# Shaping a minibinder for an ArsC/Spx/MgsR family protein

The starting design is an 88-residue, three-helix minibinder set against an ArsC/Spx/MgsR family protein from Streptomyces.

Target: MEIWINPACSKCRSALSLLDAEAAQYTVRHYLEEPPTVAERDAVLRRLALEPWDLTRLGEPVAAELGLATWPREAADRTRWIETPAAHPALIQRPVITADDGTAVLGRSPESVRSVLPRHRDTSSAAAEQ

Starting binder: GFELYAPYDDSLDDMQDRLERFAREHGFDPGDVFRAFHEVMARVNRRFLRALRRLEDADDERRLRRLLRRYQRRQNRGFRRFVRRFLQ

This is the structural model for those sequences.
């Protein structure tokens, strides 16, 4: 399982705390220092079943500079929404959690973080007294 | 590094989340909300991005944190101004 982390984000810290409490094994991607490629973003969006504008933080000052809030959000615009923001990793909504089976979630609530855990196996629960 | 690029939010709602919640609670299109907020913040955002680029070149962590805290205060004031104007 991989998780995309901004350490300054409280929701990222909460997701990590929950994963640690469940004894989950994961790797951290510091996406601000190692930005996801266009291909990685496209793959994650497909697994999330989200459109690129759903993964884009429009409240960021760089979103305002680029005028992203004015962009059309039609199927024909999907490529532009992936490629242009790829140069600006601050625009990525986080944390993104990708499980080994290829499912992905935006880990912005305890419910979404738990949904990526292997609920049918007690390997992680045996360590944590569940 | 870029860990502190996004606005600091240790104890307060992220501005992204605040704008999304505002749109949802009032039944507005989120795109319209972000556009209106960006208009209110236009000068503040331009000045912040210019200052941020200078500090990233200088590798000055303390000045970066001070810049981010100042921006957060201006962002909070801008949000209150935006709400007032958007609900007129």
């Amino acid at each position: 399982m991989e998780i995309w982390i901004n350490p300054a984000c409280s929701k990222c810290r909460s997701a990590l705390s929950l994963l640690d409490a469940e004894a989950a094994q994961y790797t951290v991607r510091h996406y601000l220092e190692e930005p996801p490629t266009v291909a990685e973003r496209d793959a994650v969006l497909r697994r999330l079943a989200l459109e690129p504008w759903d993964l884009t933080r429009l409240g960021e000052p760089v979103a305002a500079e680029l005028g992203l809030a004015t962009w059309p959000r039609e199927a024909a615009d999907r490529t532009r929404w992936i490629e242009t923001p790829a140069a600006h990793p601050a625009l990525i909504q986080r944390p993104v959690i990708t499980a080994d089976d290829g499912t992905a979630v935006l880990g912005r609530s305890p419910e979404s973080v738990r949904s990526v855990l292997p609920r049918h196996r007690d390997t992680s629960s045996a360590a944590a007294e569940q | 590094g870029f860990e502190l690029y996004a606005p600091y939010d240790d104890s307060l709602d992220d501005m992204q989340d605040r704008l999304e919640r505002f749109a949802r609670e009032h039944g507005f299109d989120p795109g319209d909300v972000f556009r209106a907020f960006h208009e209110v913040m236009a000068r503040v955002n331009r000045r912040f991005l210019r200052a941020l680029r200078r500090l990233e070149d200088a590798d000055d962590e303390r000045r970066l944190r001070r810049l981010l805290r100042r921006y957060q205060r201006r962002q909070n004031r801008g949000f209150r101004r935006f709400v007032r104007r958007f609900l007129q």

Helix 1 faces the target's basic residues and reaches the backbone of its Leu58–Gly59 loop. Helix 2 runs along the target from Leu58 to Thr70, and helices 2 and 3 both touch target Pro61. Every structure and binding outcome here is computed, not measured. Each variant is compared with the parent sequence, the best design up to that point.

## Arg43→Pro

Binder Arg43, in helix 2, has no steady target contact. With proline here, the binder is predicted to outbind the parent sequence by far, and the edit is carried forward.

Pro43 makes no steady contact either. Binder Asp9 gains contact with target Ala8, while binder Asp17 loses its salt bridges to target Lys11 and Arg108. Proline may reshape the helix, but the contacts do not explain the gain.

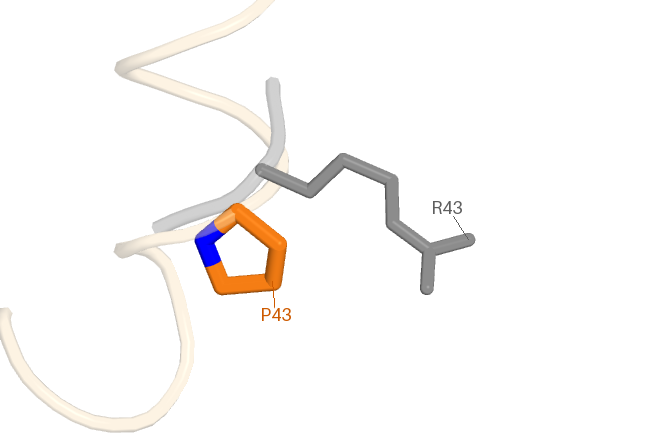
Arg43→Pro, with the old side chain gray and the new one orange; target residues, blue in these close-ups, are too distant to appear. In every panel, a dashed line is a polar contact in that particular model; only those that persist from model to model count as bonds in the text.

## Asp10→Glu

Binder Asp10, in helix 1, now hydrogen-bonds to the side chain and backbone of target Ser10. Lengthening it sharply lowers predicted affinity.

Glu10 only grazes that serine, and the pose shifts. The charge is unchanged, so the extra methylene probably misplaces the carboxylate.

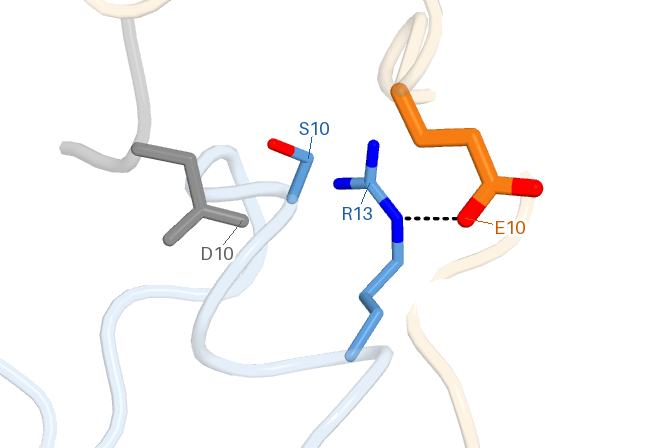
Asp10→Glu near target Ser10 and Arg13, with the old binder laid onto the new pose.

## Asp10→Asn

Here the same partner of target Ser10 becomes an amide, which appears in the model to impair binding severely.

Again the hydrogen bonds disappear and the pose moves. Together, the two variants suggest that this position needs both aspartate's length and its charge.

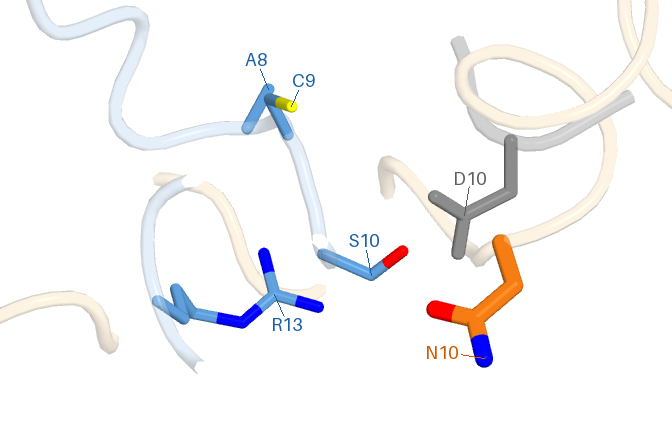
Asp10→Asn beside target Ala8, Cys9, Ser10 and Arg13.

## Phe2→Leu

Binder Phe2, in helix 1, rests against target Pro7. Following the edit, predicted binding is about the same, and the parent sequence stays.

Leu2 merely brushes target Ala8, so the ring's contact seems dispensable.

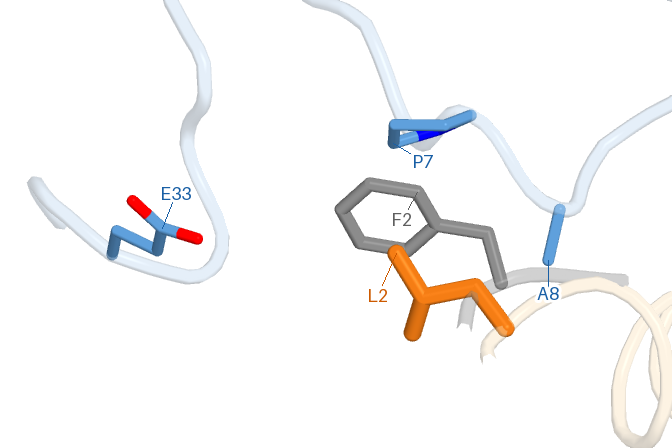
Phe2→Leu near target Pro7, Ala8 and Glu33.

## Gln16→Val, Arg35→Thr and Phe48→Val

Binder Gln16, in helix 1, hydrogen-bonds to the backbone of target Leu58 and Gly59. In helix 2, Arg35 engages target Ala69 and Thr70, and Phe48 lies on target Pro61. Relative to the parent sequence, this variant is expected to bind far worse.

Val16 touches target Leu58 but has no polar side-chain group, Thr35 hardly reaches the target, and Val48 loses steady contact. Any of these losses could contribute.

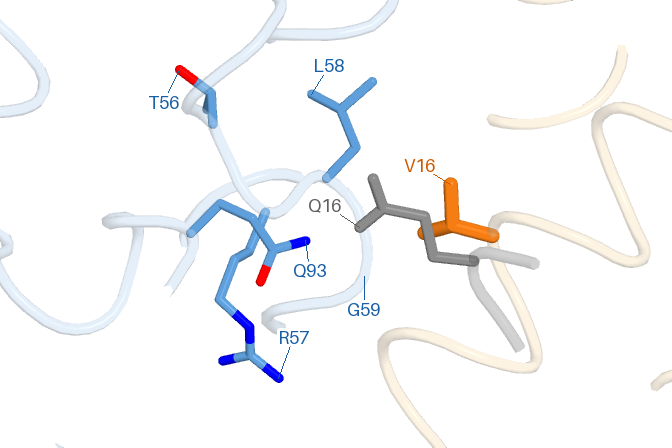
Gln16→Val beside target Arg57, Leu58 and Gly59.

## Asp13→Ser and Arg35→Gln

Binder Asp13, in helix 1, forms salt bridges with target Arg57, Arg94 and Arg108, while binder Arg35 bonds to the backbone of target Ala69. With both edits, the binder is predicted to fall far short of the parent sequence.

Ser13 retains hydrogen bonds to target Arg57 and Arg94, and Gln35 touches only target Thr70. Removing a negative charge from an arginine cluster is a plausible cause, though not an isolated one.

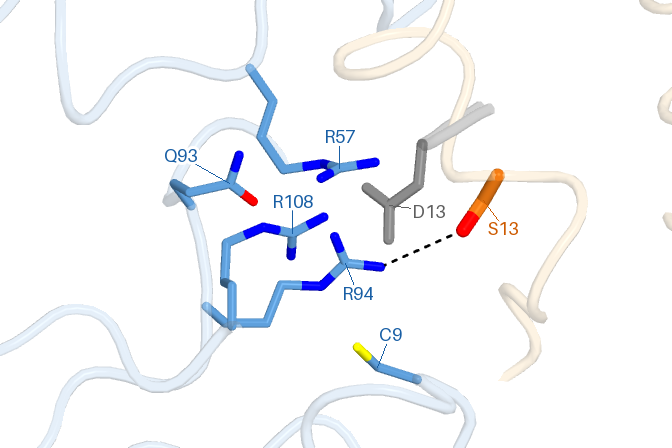
Asp13→Ser among target Arg57, Arg94 and Arg108.

## Leu12→Lys

Binder Leu12, in helix 1, sits against target Glu60 and Pro61. The edit greatly lowers computed affinity.

Lys12 finds no steady partner, despite that glutamate, and the pose shifts. Nonpolar packing probably matters more here than a possible charge pair.

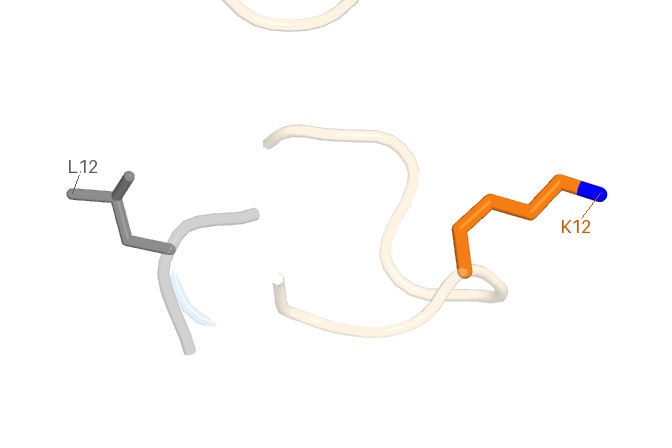
Leu12→Lys, with the old binder laid onto the new pose and no target residue close enough to draw.

## Ala6→Val, Asp9→Tyr and Arg46→Asn

In helix 1, binder Ala6 and Asp9 touch target Ala8, and Asp9 pairs with target Arg57 and Arg94. Binder Arg46, in helix 2, has no steady contact. Modeled together, these edits appear to impair binding badly.

The pose shifts, Val6 and Tyr9 only skim the target, and Asn46 remains unengaged. Tyrosine cannot replace the salt bridges, which may account for part of the loss.

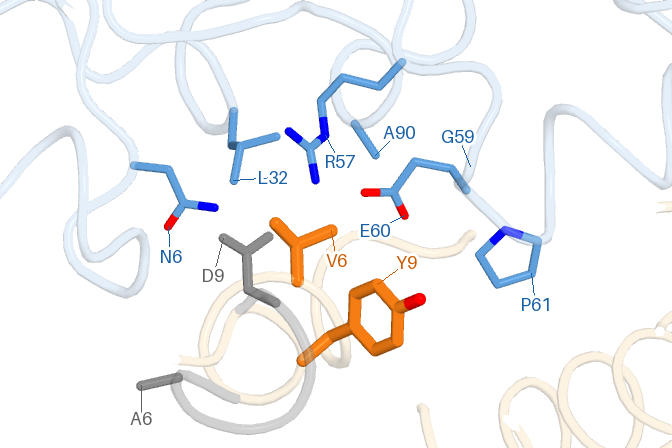
Asp9→Tyr and Ala6→Val near target Asn6, Leu32, Arg57, Gly59 and Glu60.

## Gln16→Glu and His38→Asn

Binder Gln16 and helix 2's His38 both hydrogen-bond to the backbone of target Leu58, and His38 also touches target Ala64. Following these edits, predicted binding is greatly reduced.

The variant cannot be placed on the target with confidence, so no contacts are available to tell the edits apart.

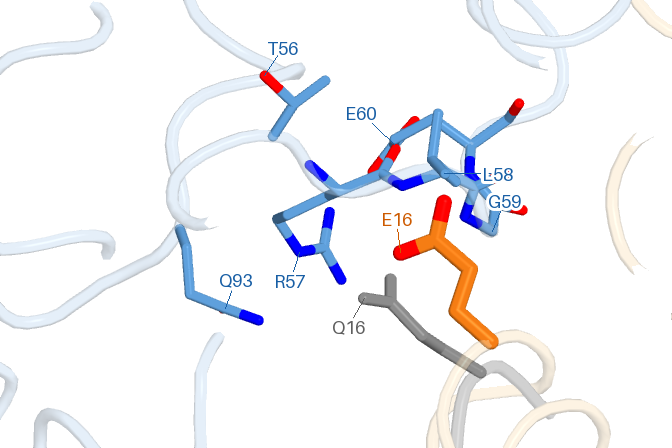
Gln16→Glu near target Arg57, Leu58 and Gly59, with the variant laid onto the earlier design's pose.

## Asp9→Glu and Gly31→Asn

Binder Asp9 pairs with target Arg57 and Arg94, close to the like charge of target Glu60. Binder Gly31, in helix 2, scarcely meets target Ala69 and Arg73. This variant is predicted to bind better and becomes the parent sequence.

Glu9 keeps the salt bridges and adds a hydrogen bond to target Asn6, while Asn31 bonds to target Arg73. Extra reach at either position could explain the gain.

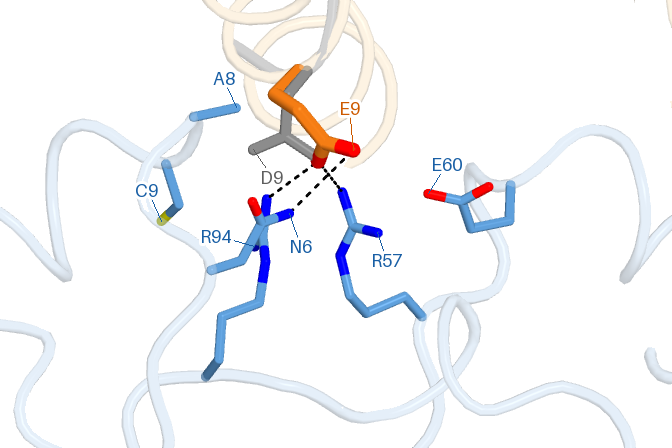
Asp9→Glu among target Asn6, Arg57, Glu60 and Arg94.

## Ala6→Leu and Leu49→Ile

Binder Ala6 touches target Ala8, and binder Leu49, in helix 2, lies against target Pro61 and Glu65. With these edits included, the binder is expected to underperform the parent sequence.

Both new side chains keep the same partners, so the contacts offer no clear explanation.

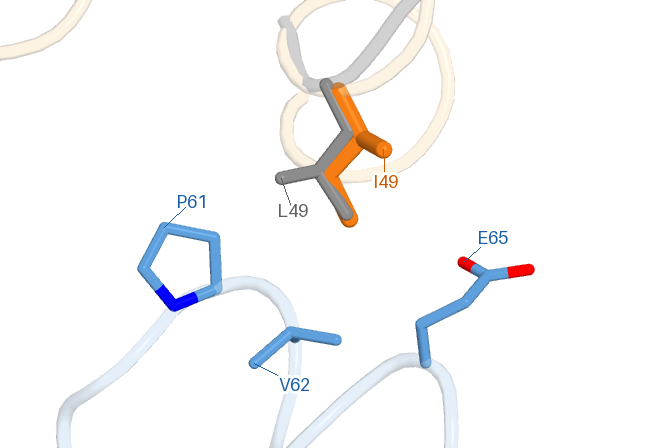
Leu49→Ile beside target Pro61, Val62 and Glu65.

## His38→Leu

Binder His38 bonds to the backbone of target Leu58 and nestles against target Ala63 and Ala64. Leucine here sharply lowers predicted affinity.

Leu38 touches target Leu58 without the hydrogen bond, and binder Gln16 loses its bond to target Gly59. Histidine's polarity and flat shape may both help seat this loop.

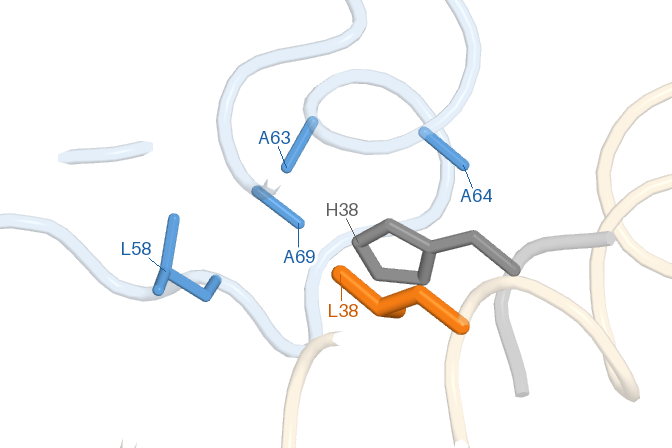
His38→Leu beside target Leu58, Ala63, Ala64 and Ala69.

## His38→Gln and Phe48→Gln

These edits replace the binder's histidine at target Leu58 and its phenyl ring on target Pro61. In the model, they appear to impair binding severely.

Gln38 preserves the backbone hydrogen bond, but Gln48 has only a glancing contact with the proline. Keeping that bond is evidently not enough, and either missing ring could matter.

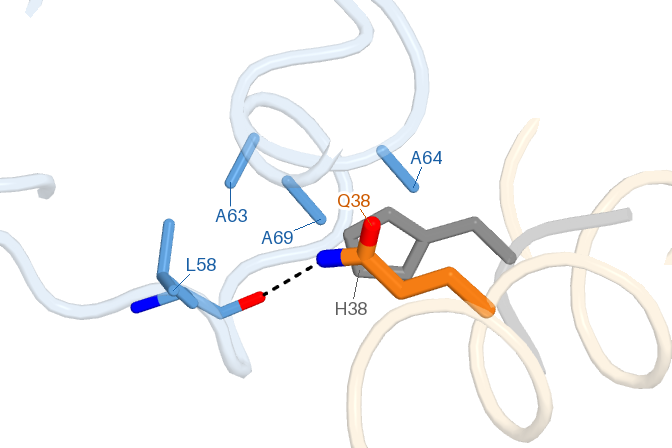
His38→Gln near target Leu58, Ala63, Ala64 and Ala69.

## Gln16→Glu, Arg35→Ala and Asn45→Ile

Binder Gln16 bonds to the target's Leu58–Gly59 backbone. In helix 2, Arg35 touches target Thr70 and Asn45 touches target Pro61. Following the edits, predicted binding is enhanced, and all three are carried forward.

Glu16 keeps the backbone bonds and fits against target Gly59, while Ala35 has little contact. Ile45 spans target Pro61 and Ala64, plausibly a better match for this nonpolar patch, though no edit can be credited alone. Glu16's tolerance here casts suspicion on His38→Asn in their earlier pairing.

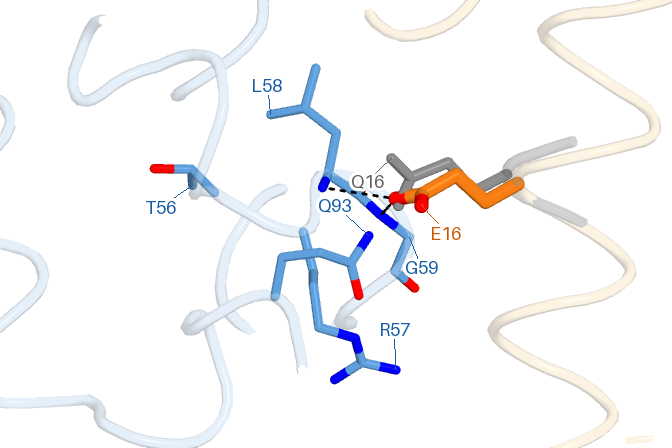
Gln16→Glu beside target Arg57, Leu58, Gly59 and Gln93.

## Glu9→Asp, Asn31→Ser and His38→Asn

Binder Glu9 engages target Asn6, Arg57 and Arg94, binder Asn31 holds target Arg73, and binder His38 bonds to target Leu58. Relative to the parent sequence, this variant is predicted to bind far worse.

The pose shifts, Asp9 loses its salt bridges, and Ser31 loses its hydrogen bond, although Asn38 still reaches the backbone. Shortening several polar side chains together probably loosens the fit.

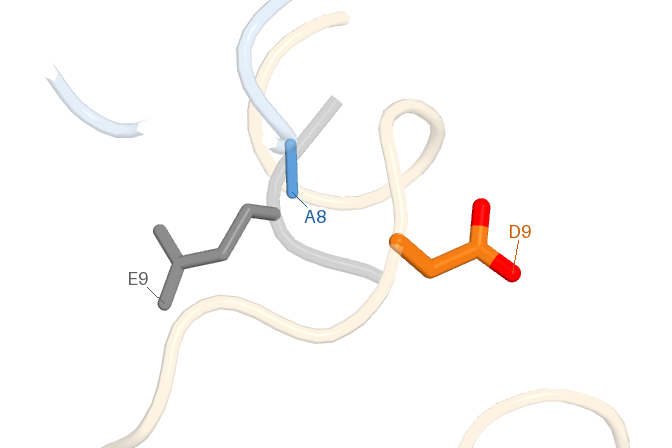
Glu9→Asp near target Ala8, with the old binder laid onto the new pose.

## Phe48→Val

Binder Phe48 lies on target Pro61. With valine in its place, the binder is expected to underperform the parent sequence by a wide margin.

Val48 makes no steady contact, and binder Glu16 loses its bond to target Gly59. Aromatic rings stack well on proline, and the poor predictions for both valine and glutamine fit that role.

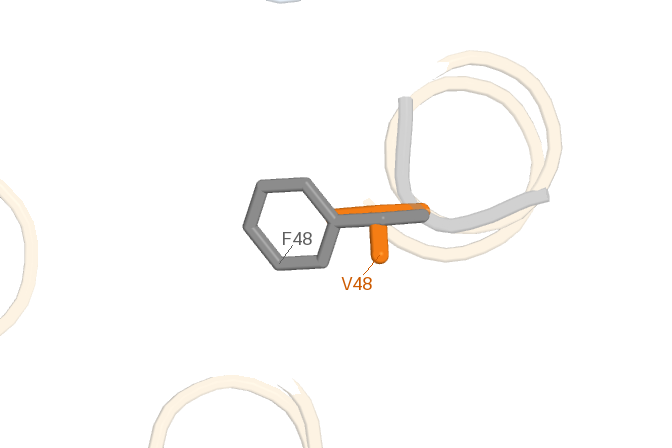
Phe48→Val, with the old binder laid onto the new pose and no target residue within drawing range.

## The resulting design

The best design carries Asp9→Glu, Gln16→Glu, Gly31→Asn, Arg35→Ala, Arg43→Pro and Asn45→Ile. It is predicted to bind far better than the start, with a confidently modeled interface.

Final binder: GFELYAPYEDSLDDMEDRLERFAREHGFDPNDVFAAFHEVMAPVIRRFLRALRRLEDADDERRLRRLLRRYQRRQNRGFRRFVRRFLQ

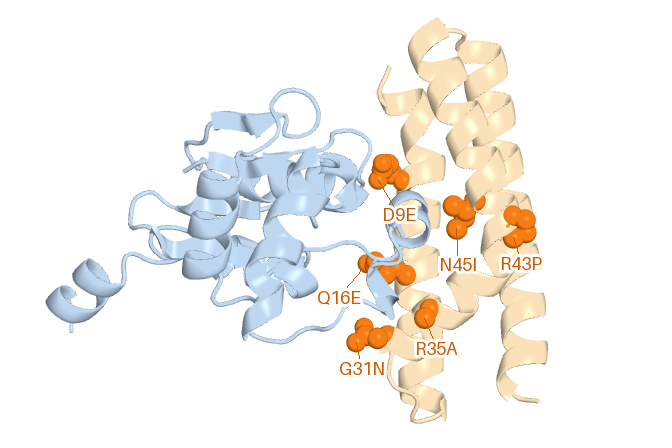
The final complex, with the target pale blue, the binder pale orange and the changed side chains as orange spheres.

## What this target wants

The predictions favor acidic side chains on binder helix 1: Glu9 and Asp13 facing the target's arginine cluster, and aspartate specifically at position 10, facing target Ser10. Around target Pro61 they favor nonpolar packing from binder Leu12, Ile45, Leu49 and especially aromatic Phe48. The target's Leu58–Gly59 backbone suits hydrogen-bonding partners, namely binder His38 and glutamate or glutamine at position 16, while binder Asn31 reaches target Arg73. Proline at binder position 43 is strongly favored for reasons the contacts leave open.

The predictions argue against lysine at binder position 12, leucine at 38, valine at 48, and lengthening or neutralizing Asp10. New salt bridges alone are a poor guide, since those from binder Asp17 return in several variants predicted to bind far worse.